Nanobody variants against the von Hippel-Lindau disease tumor suppressor

The target is the von Hippel-Lindau disease tumor suppressor from Clupeocephala, or possibly one domain of it.

Target sequence: MPQESEPPLPLVRSLPSGIPCHVVFCNRSPRVVLPVWINFRGEPQPFSPIQPWTGQRMTTFVGHPWMFRDAESDDPMRVNGKELYLPRAQNTRSQMSLINITLPVLTLRERCLQAVRKYVSAEDFPRLEIAKTLQEDLADKPSLQRDLQRIAQRVEQRLLQERQQ

Starting nanobody, numbered sequentially rather than by an antibody scheme: QLQLQESGPGLVKPSETLSLTCTVSGGSIDSVFVYWGWIRQPPGKGLEWIGHIFPGGYAYYEPSLENRVTISVDTSKNQFSLKLSSVTAADTAVYYCARNEMQEGSEHRGQGTLVTVSS

Co-folded model of the target and the binder:
Amino acid sequence: MPQESEPPLPLVRSLPSGIPCHVVFCNRSPRVVLPVWINFRGEPQPFSPIQPWTGQRMTTFVGHPWMFRDAESDDPMRVNGKELYLPRAQNTRSQMSLINITLPVLTLRERCLQAVRKYVSAEDFPRLEIAKTLQEDLADKPSLQRDLQRIAQRVEQRLLQERQQ
Amino acid sequence: QLQLQESGPGLVKPSETLSLTCTVSGGSIDSVFVYWGWIRQPPGKGLEWIGHIFPGGYAYYEPSLENRVTISVDTSKNQFSLKLSSVTAADTAVYYCARNEMQEGSEHRGQGTLVTVSS
């Protein structure tokens, strides 16, 4: 057993499990996708990227959360509309489950922000002749760490509320 | 080239602890894309999974063996080990260590070592 640090382990983390899940992570997008495993300490741990419109075989386990990001921009990606993918037990030992990774449904504003960040350096954002609120939104770039923290806080709040009922 | 070699006593007395080591060469035991396992094959029977361990010491074991088995990693020696306590004749088997890749799902298995539990 590894020795834990003084702080408790995050609620969103991989649990030891002997129940394998054999999947194909299918990149259904024009982006290079970075599969990110949330390890036993709750730390994001990237795996090899998946090229656009291709698949990557993976053996993972029930209780092991994953997140998927654009490998270049850290834009979030989705599985079944969700940010966090949790593998499920399979019906047969040899069955491979296809897991489709997609771009989220974004507003035009959000899509434009992603496009500008790709082609304009952050140093030049204040020089764009656009509204101040858009300049501020451009500067608020995607962060996997921030998204994971938000997800973990939401899980904690849900559990606390359930215990009060 | 990746190689896994099992080592340890081939004969263990009943009620004692079976102890095996797997030495890994041609690859690092700390690789974050892999997990390390022990498998056995009793005479005339199929393969039985014993357990696996990830880098960082997170292990999971076959439920029927859970109370008797420990798998550990020694990163300084690039080795991982199996200890199975309170052995009986039912624990006689060829024991294999294995490296499993999460990405692409391949398995690299050692040559195996026979362990006999006998008085």
């Amino acid at each position: 057993m590894p020795q834990e640090s003084e702080p408790p382990l995050p609620l969103v983390r991989s649990l030891p499990s002997g129940i394998p899940c054999h999947v194909v992570f299918c990149n259904r997008s024009p982006r290079v996708v970075l599969p990110v495993w949330i390890n036993f300490r709750g730390e994001p741990q990237p795996f090899s990227p998946i090229q656009p419109w291709t698949g990557q075989r993976m053996t993972t386990f029930v209780g092991h959360p994953w997140m998927f990001r654009d490998a270049e921009s850290d834009d979030p990606m989705r599985v079944n509309g969700k940010e966090l993918y949790l593998p499920r037990a399979q019906n047969t030992r040899s069955q491979m489950s296809l897991i489709n990774i997609t771009l989220p449904v974004l507003t035009l504003r959000e899509r434009c922000l992603q496009a500008v960040r790709k082609y304009v350096s952050a140093e030049d954002f204040p020089r764009l002749e656009i509204a101040k609120t858009l300049q501020e939104d451009l500067a608020d770039k995607p962060s996997l760490q921030r998204d994971l923290q938000r997800i973990a806080q939401r899980v904690e709040q849900r559990l606390l509320q359930e215990r009060q009922q | 080239q990746l190689q896994l070699q099992e080592s340890g006593p081939g004969l263990v007395k009943p009620s004692e602890t079976l102890s095996l080591t797997c030495t890994v060469s041609g690859g690092s035991i700390d690789s974050v894309f892999v997990y390390w396992g022990w498998i056995r094959q009793p005479p005339g029977k199929g393969l039985e999974w014993i357990g696996h361990i990830f880098p960082g010491g997170y292990a999971y074991y076959e439920p029927s063996l859970e109370n008797r088995v420990t798998i550990s990693v020694d990163t300084s020696k690039n080795q991982f080990s199996l200890k199975l306590s309170s052995v009986t004749a039912a624990d006689t088997a060829v024991y294999y260590c294995a490296r499993n890749e999460m990405q692409e799902g391949s398995e690299h298995r050692g040559q195996g070592t026979l362990v006999t539990v006998s008085s």

All structures and effects here are computed predictions, and none is confirmed by experiment.

Step 1. E104G removes the side chain of the binder's CDR3 Glu104, which shares a backbone hydrogen bond with target Arg57. The predicted effect on binding is positive, and the variant becomes the parent. Gly104 keeps the bond, which needs no side chain. Glycine's flexibility may let the loop settle more easily against the target strand.

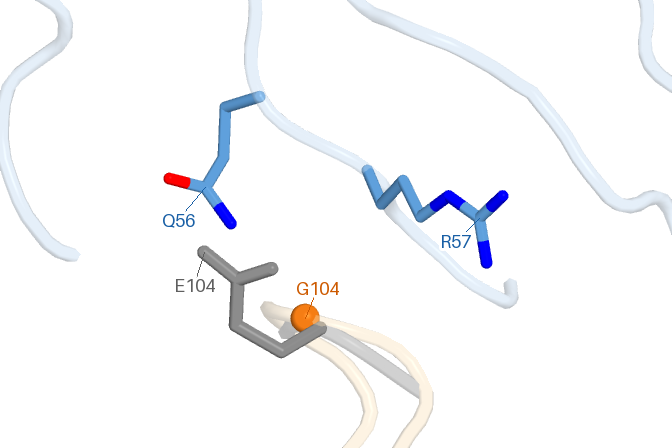
E104G beside target Gln56 and Arg57, with the old side chain in gray, the new residue in orange and the target's residues in blue. These views use one predicted model apiece and draw its polar contacts as dashes; a bond that most other predictions lack is treated as absent in the text.

Step 2. M102V changes CDR3 Met102, which rests on target Phe47 and pairs its backbone with target Thr59. The variant is modelled as a far worse binder than the parent and is dropped. It has no reliable placement on the target. A short, branched valine may be unable to reach the surface that methionine covers.

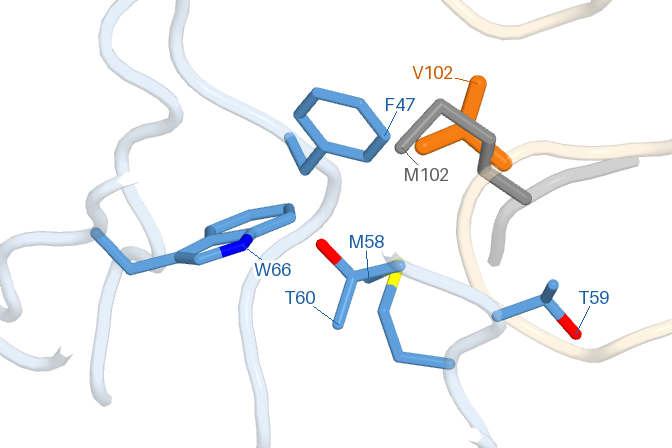
M102V superposed on the parent's pose, with target Phe47, Thr59, Thr60 and Trp66.

Step 3. Y58V replaces CDR2 Tyr58, which lies against target Phe40. The change appears beneficial to predicted binding and is carried forward with E104G. Val58 still meets Phe40 and also contacts target Pro16, suggesting that a compact nonpolar group suits the space by these loop residues.

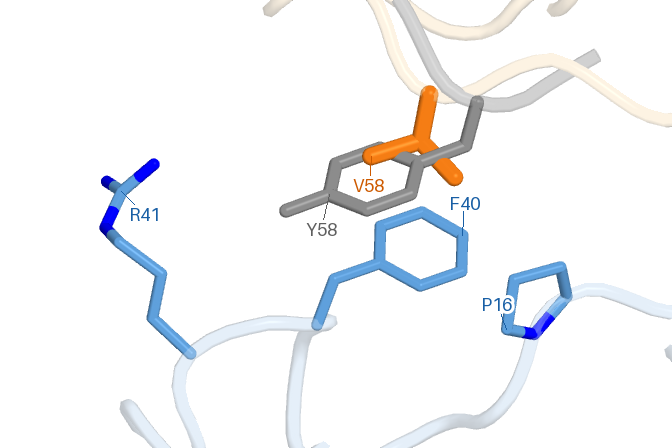
Y58V with target Pro16, Phe40 and Arg41.

Step 4. G104E restores glutamate in place of the binder's Gly104, the backbone partner of target Arg57. Computed binding strength seems far lower than for the parent, so glycine stays. Glu104 keeps the backbone bond and adds a hydrogen bond to target Gln56, while binder Gln103 gains one to target Ser48. These gains do not explain the decline, though lost flexibility or the cost of desolvating a charge might.

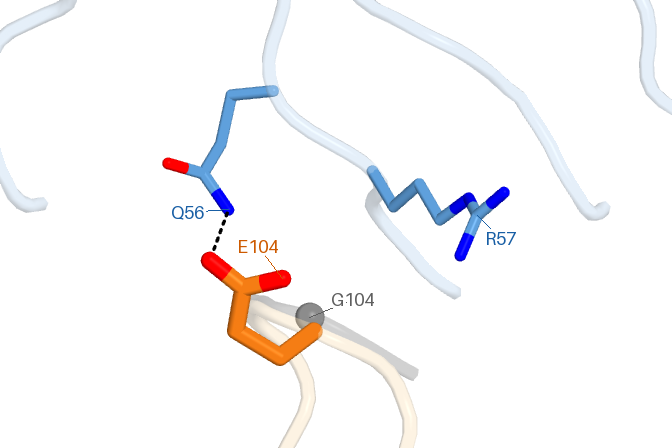
G104E with target Gln56 and Arg57.

Step 5. Q103H alters CDR3 Gln103, which nestles among target Phe47, Ser48, Gln56 and Met58 and hydrogen-bonds to the Ser48 backbone. The expected effect on binding is strongly negative, and the parent stands. The complex is too uncertain to assign contacts. A rigid ring probably cannot reproduce glutamine's fit and bonding geometry.

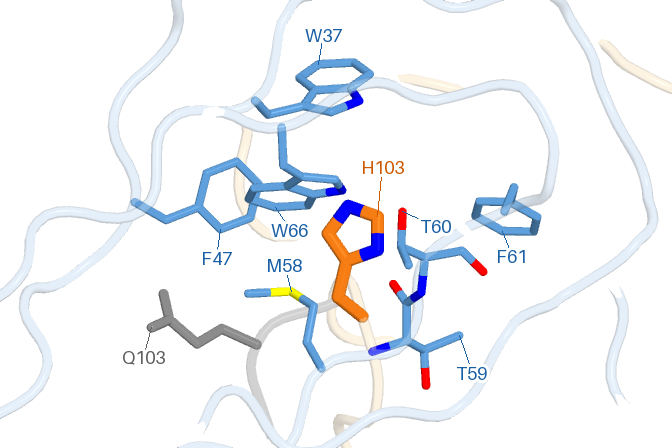
Q103H superposed on the parent's pose, with target residues including Phe47, Met58 and Trp66.

Step 6. F33I puts isoleucine in place of CDR1 Phe33, which leans on target Phe47. The variant is predicted to bind far worse than the parent and is set aside. No dependable binding mode emerges. Branching close to the backbone may be hard to accommodate in this loop.

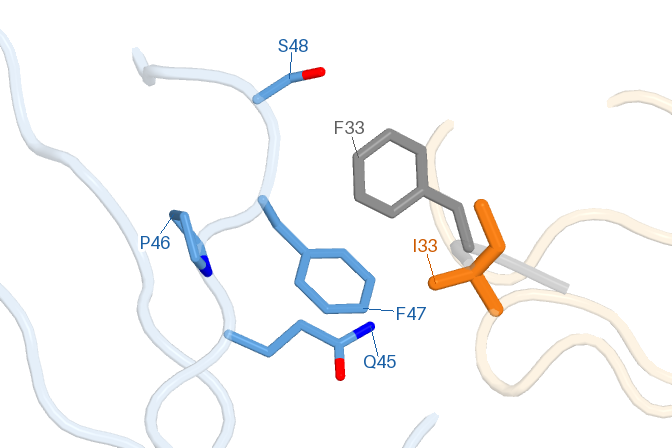
F33I with target Gln45, Pro46, Phe47 and Ser48.

Step 7. F33Y and Y60N come together. Binder Phe33 contacts target Phe47, and CDR2 Tyr60 lies along target Pro16, Ser17 and Gly18. The pair appears highly detrimental to modelled binding, and neither change is kept. The nanobody's position is uncertain, and this step alone cannot separate the added hydroxyl at 33 from the lost ring at 60.

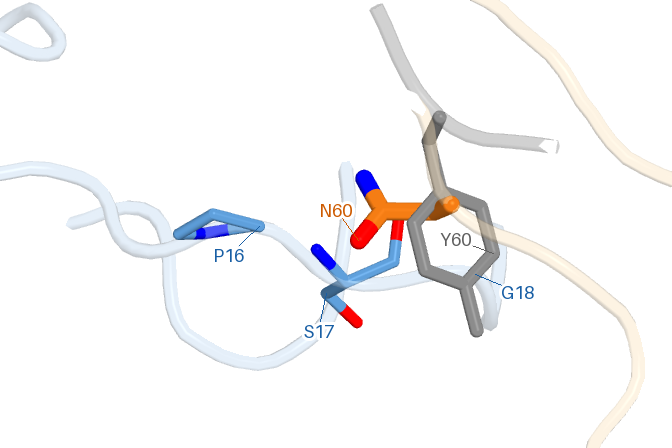
Y60N with target Pro16, Ser17 and Gly18.

Step 8. G104I adds a branched hydrophobic side chain where the binder's backbone meets target Arg57. Predicted binding strength falls far below that of the parent, which is retained. No trustworthy contacts can be read. Since uncharged isoleucine fares badly, as glutamate does, bulk or backbone restriction is a likelier cause than charge alone.

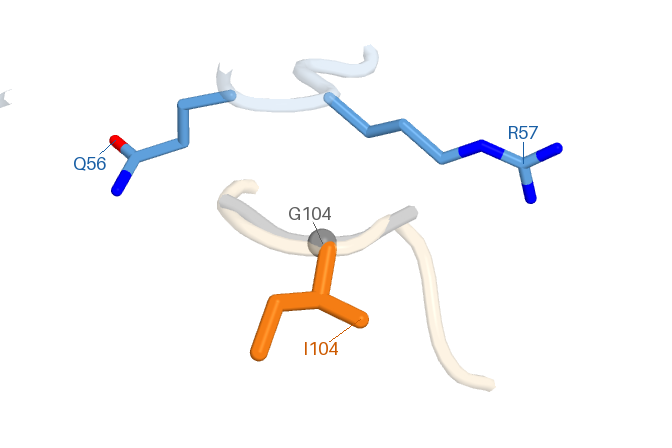
G104I with target Gln56 and Arg57.

Step 9. Q103Y substitutes tyrosine for the binder's Gln103, which bonds to the target's Ser48 backbone and touches its Phe47, Gln56 and Met58. The computed effect on binding is sharply negative, so glutamine remains. The variant finds no convincing placement. As with histidine, an aromatic ring may be the wrong shape for a site that holds a slender amide.

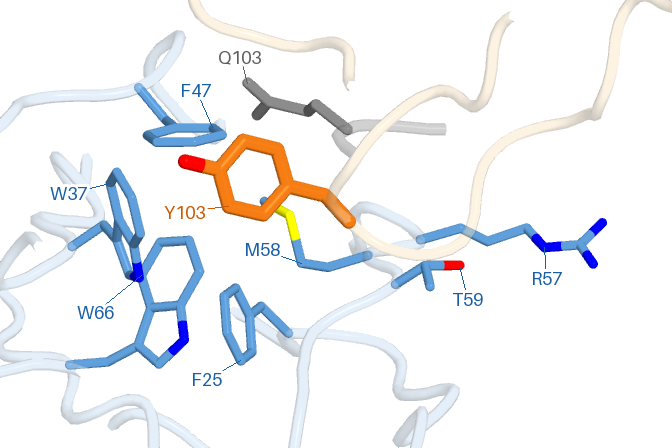
Q103Y superposed on the parent's pose, with target residues including Trp37, Phe47 and Met58.

Step 10. V58Q makes the binder's Val58, next to target Pro16 and Phe40, longer and more polar. The variant is expected to be a much worse binder than the parent and is discarded. Gln58 touches the same residues. Binder Tyr60 gains contact with target Phe40 and hydrogen bonds to target His64 and the Leu15 backbone, but binder His52 loses its bond to the target's Ser17 backbone. An amide may sit poorly between nonpolar neighbors and shift CDR2.

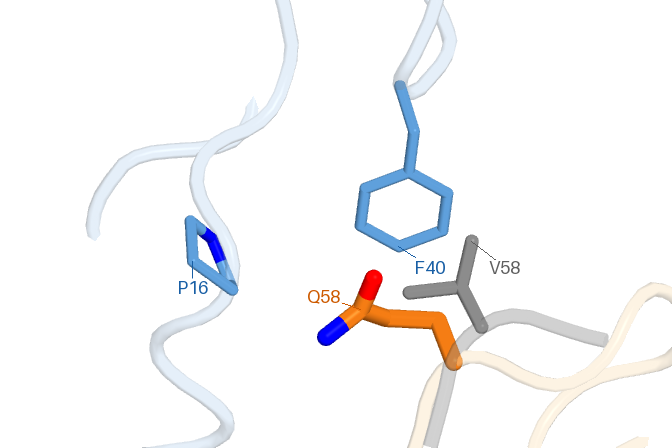
V58Q with target Pro16 and Phe40.

Step 11. F33G and G104D remove the binder's ring beside target Phe47 and add a carboxylate where its backbone pairs with target Arg57. Together they appear very harmful to predicted binding and are not kept. The binding mode is unresolved. Earlier results at 104 make aspartate a plausible cause, but neither change is isolated.

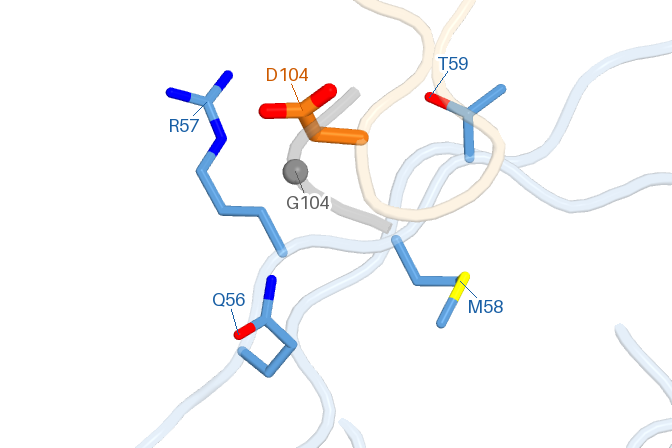
G104D superposed on the parent's pose, with target Gln56, Arg57, Met58 and Thr59.

Step 12. F33Y, now alone, adds a hydroxyl to the binder ring that meets target Phe47. Modelled binding strength seems much lower than for the parent, which stays. There is no credible bound arrangement to inspect, though the longer ring substituent may crowd the site. This change suffices for a loss like that in step 7, leaving the effect of Y60N unknown.

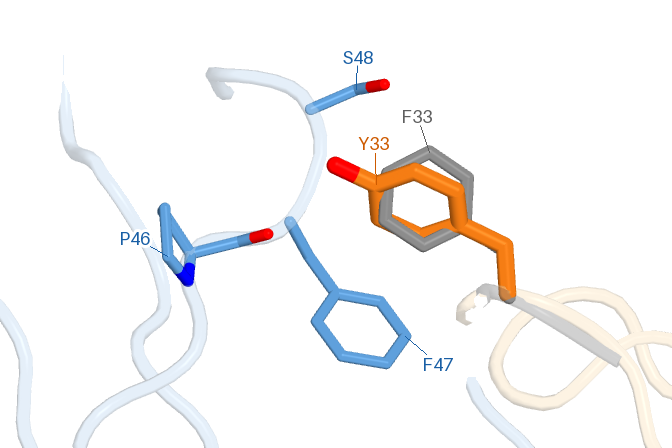
F33Y superposed on the parent's pose, with target Pro46, Phe47 and Ser48.

Step 13. Q103T and G104D alter adjacent CDR3 residues: Gln103 contacts target Phe47, Ser48, Gln56 and Met58, and Gly104 bonds to target Arg57. Their predicted effect on binding is strongly negative, and both are dropped. The variant cannot be placed reliably. Threonine may be too short to reach Ser48 and aspartate may constrain the loop, but their shares are unknown.

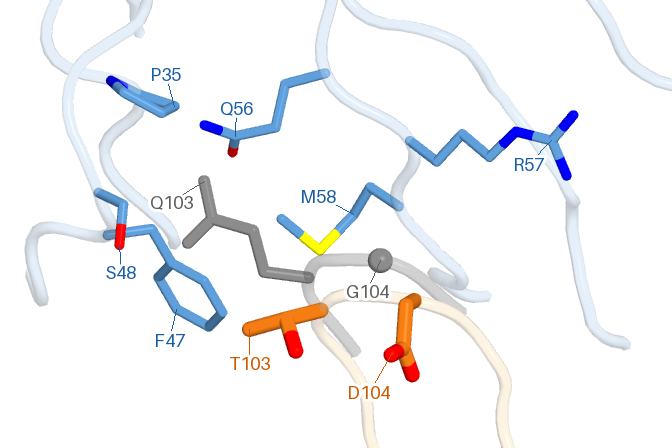
Q103T and G104D with target residues including Phe47, Ser48, Gln56 and Arg57.

Step 14. G105V enlarges CDR3 Gly105, which only grazes target Thr59. The variant is computed to be a worse binder than the parent and is not adopted. Val105 lies against target Arg57, Met58 and Thr59, while binder His52 loses its bond to the target's Ser17 backbone. The added bulk may nudge the nanobody, trading a hydrogen bond elsewhere for local contact.

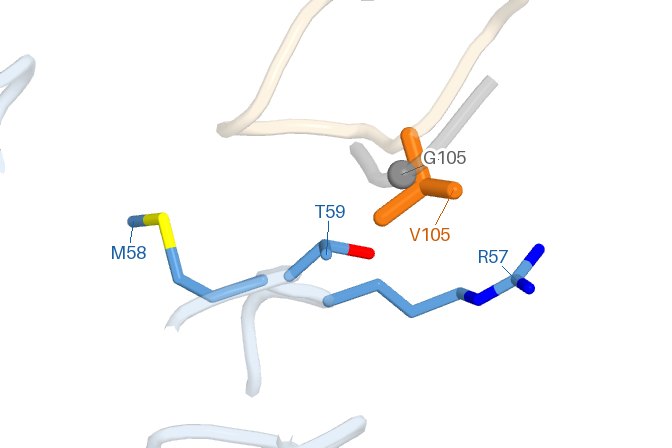
G105V with target Arg57, Met58 and Thr59.

Step 15. Y35W and G104M enlarge CDR1 Tyr35, which rests on target Phe61, and CDR3 Gly104, the partner of target Arg57. The combination appears severely detrimental to expected binding, so the parent is unchanged. The resulting geometry is uncertain. Either larger residue could disturb the fit.

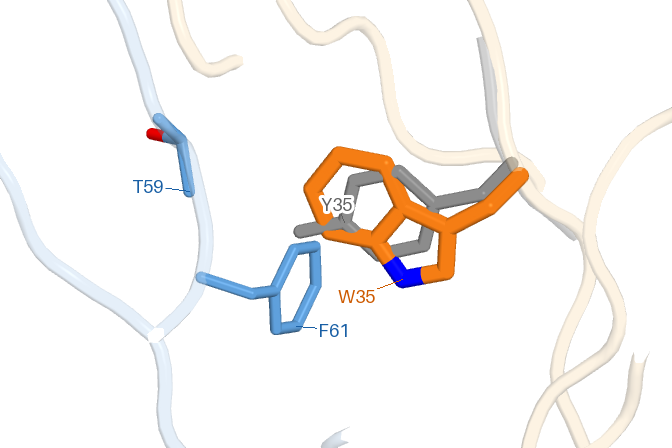
Y35W with target Thr59 and Phe61.

Step 16. F33G and Y60S remove two binder rings, Phe33 against target Phe47 and Tyr60 along target Pro16, Ser17 and Gly18. Predicted binding strength seems higher than for the parent, and both changes are carried forward. Gly33 only brushes target Gln45 and Phe47, while Ser60 touches Ser17 and hydrogen-bonds to its backbone. Binder Phe54 now reaches target Trp37, and binder Met102 reaches target Trp66. Less bulk may let the nanobody seat more closely, though neither change can be credited alone.

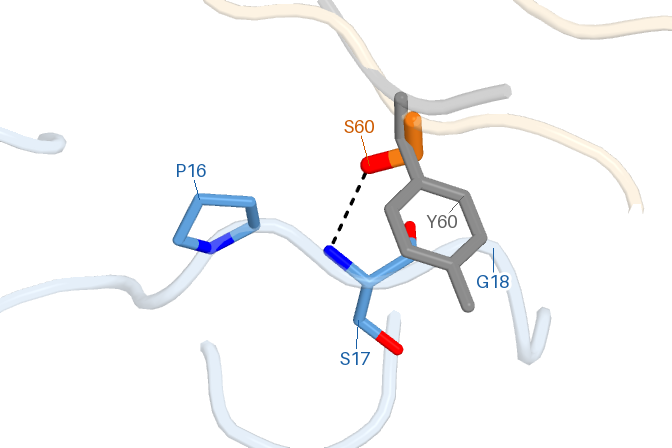
Y60S with target Pro16, Ser17 and Gly18.

Step 17. Y35W and F54P change the binder's Tyr35, on target Phe61, and its Phe54, set among target Trp37, Phe40, Phe61 and His64. The modelled effect on binding is strongly negative, and neither is kept. No well-defined complex results. Proline may forfeit aromatic contacts and distort CDR2, while tryptophan may crowd Phe61, but the two cannot be separated.

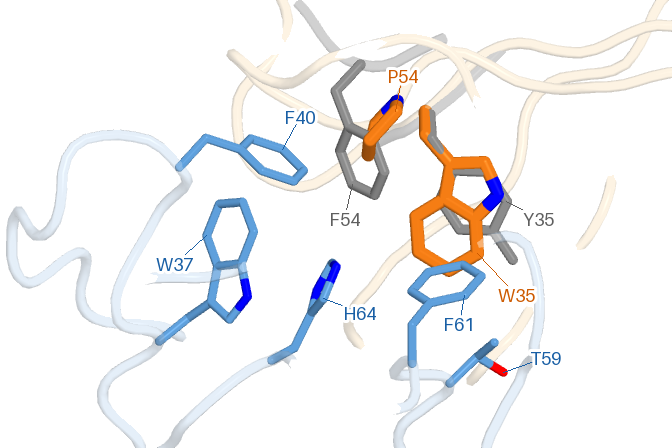
F54P and Y35W superposed on the parent's pose, with target Trp37, Phe40, Phe61 and His64.

The highest-ranked design is the step 16 variant, carrying F33G, Y58V, Y60S and E104G. It is predicted to bind far better than the start, with a confidently modelled interface.

Final sequence: QLQLQESGPGLVKPSETLSLTCTVSGGSIDSVGVYWGWIRQPPGKGLEWIGHIFPGGVASYEPSLENRVTISVDTSKNQFSLKLSSVTAADTAVYYCARNEMQGGSEHRGQGTLVTVSS

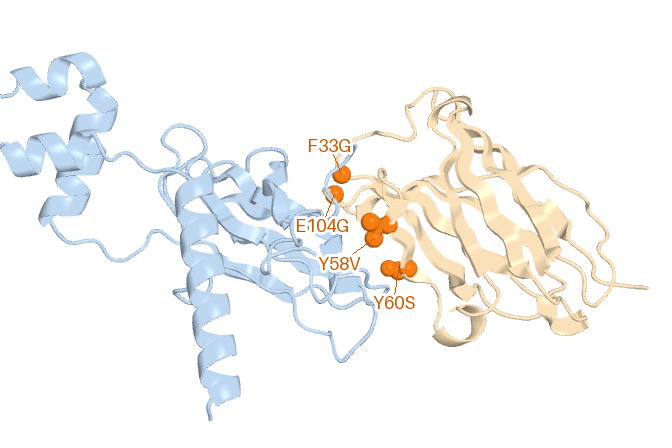
The whole final complex, with the target in pale blue, the binder in pale orange and side chains that differ from the start as orange spheres.

The predictions favor a CDR3 that pairs its backbone with the target strand at Arg57 and Thr59. Binder Met102 supplies a long, flexible nonpolar chain for target Phe47, Thr60 and Trp66, and binder Gln103 fits beside target Phe47, Gln56 and Met58 while bonding to the Ser48 backbone. Glycine is preferred at 104 and 105.

The binder's aromatic Tyr35, His52 and Phe54 gather around target Phe61, with Phe54 also covering target Trp37, Phe40 and His64, although none of the three is varied alone. Along the target loop from Pro16 to Gly18, the favored binder has a compact nonpolar Val58, framework Trp49 against Gly18, and hydrogen bonds from His52 and Ser60 to the Ser17 backbone. Ser60 and Gly33 are supported only as a pair.

The predictions disfavor valine at binder positions 102 and 105, rings at 103, side chains at 104, glutamine or tyrosine at 58, and isoleucine or tyrosine at 33. They also caution against adding contacts at the expense of the bond between binder His52 and target Ser17.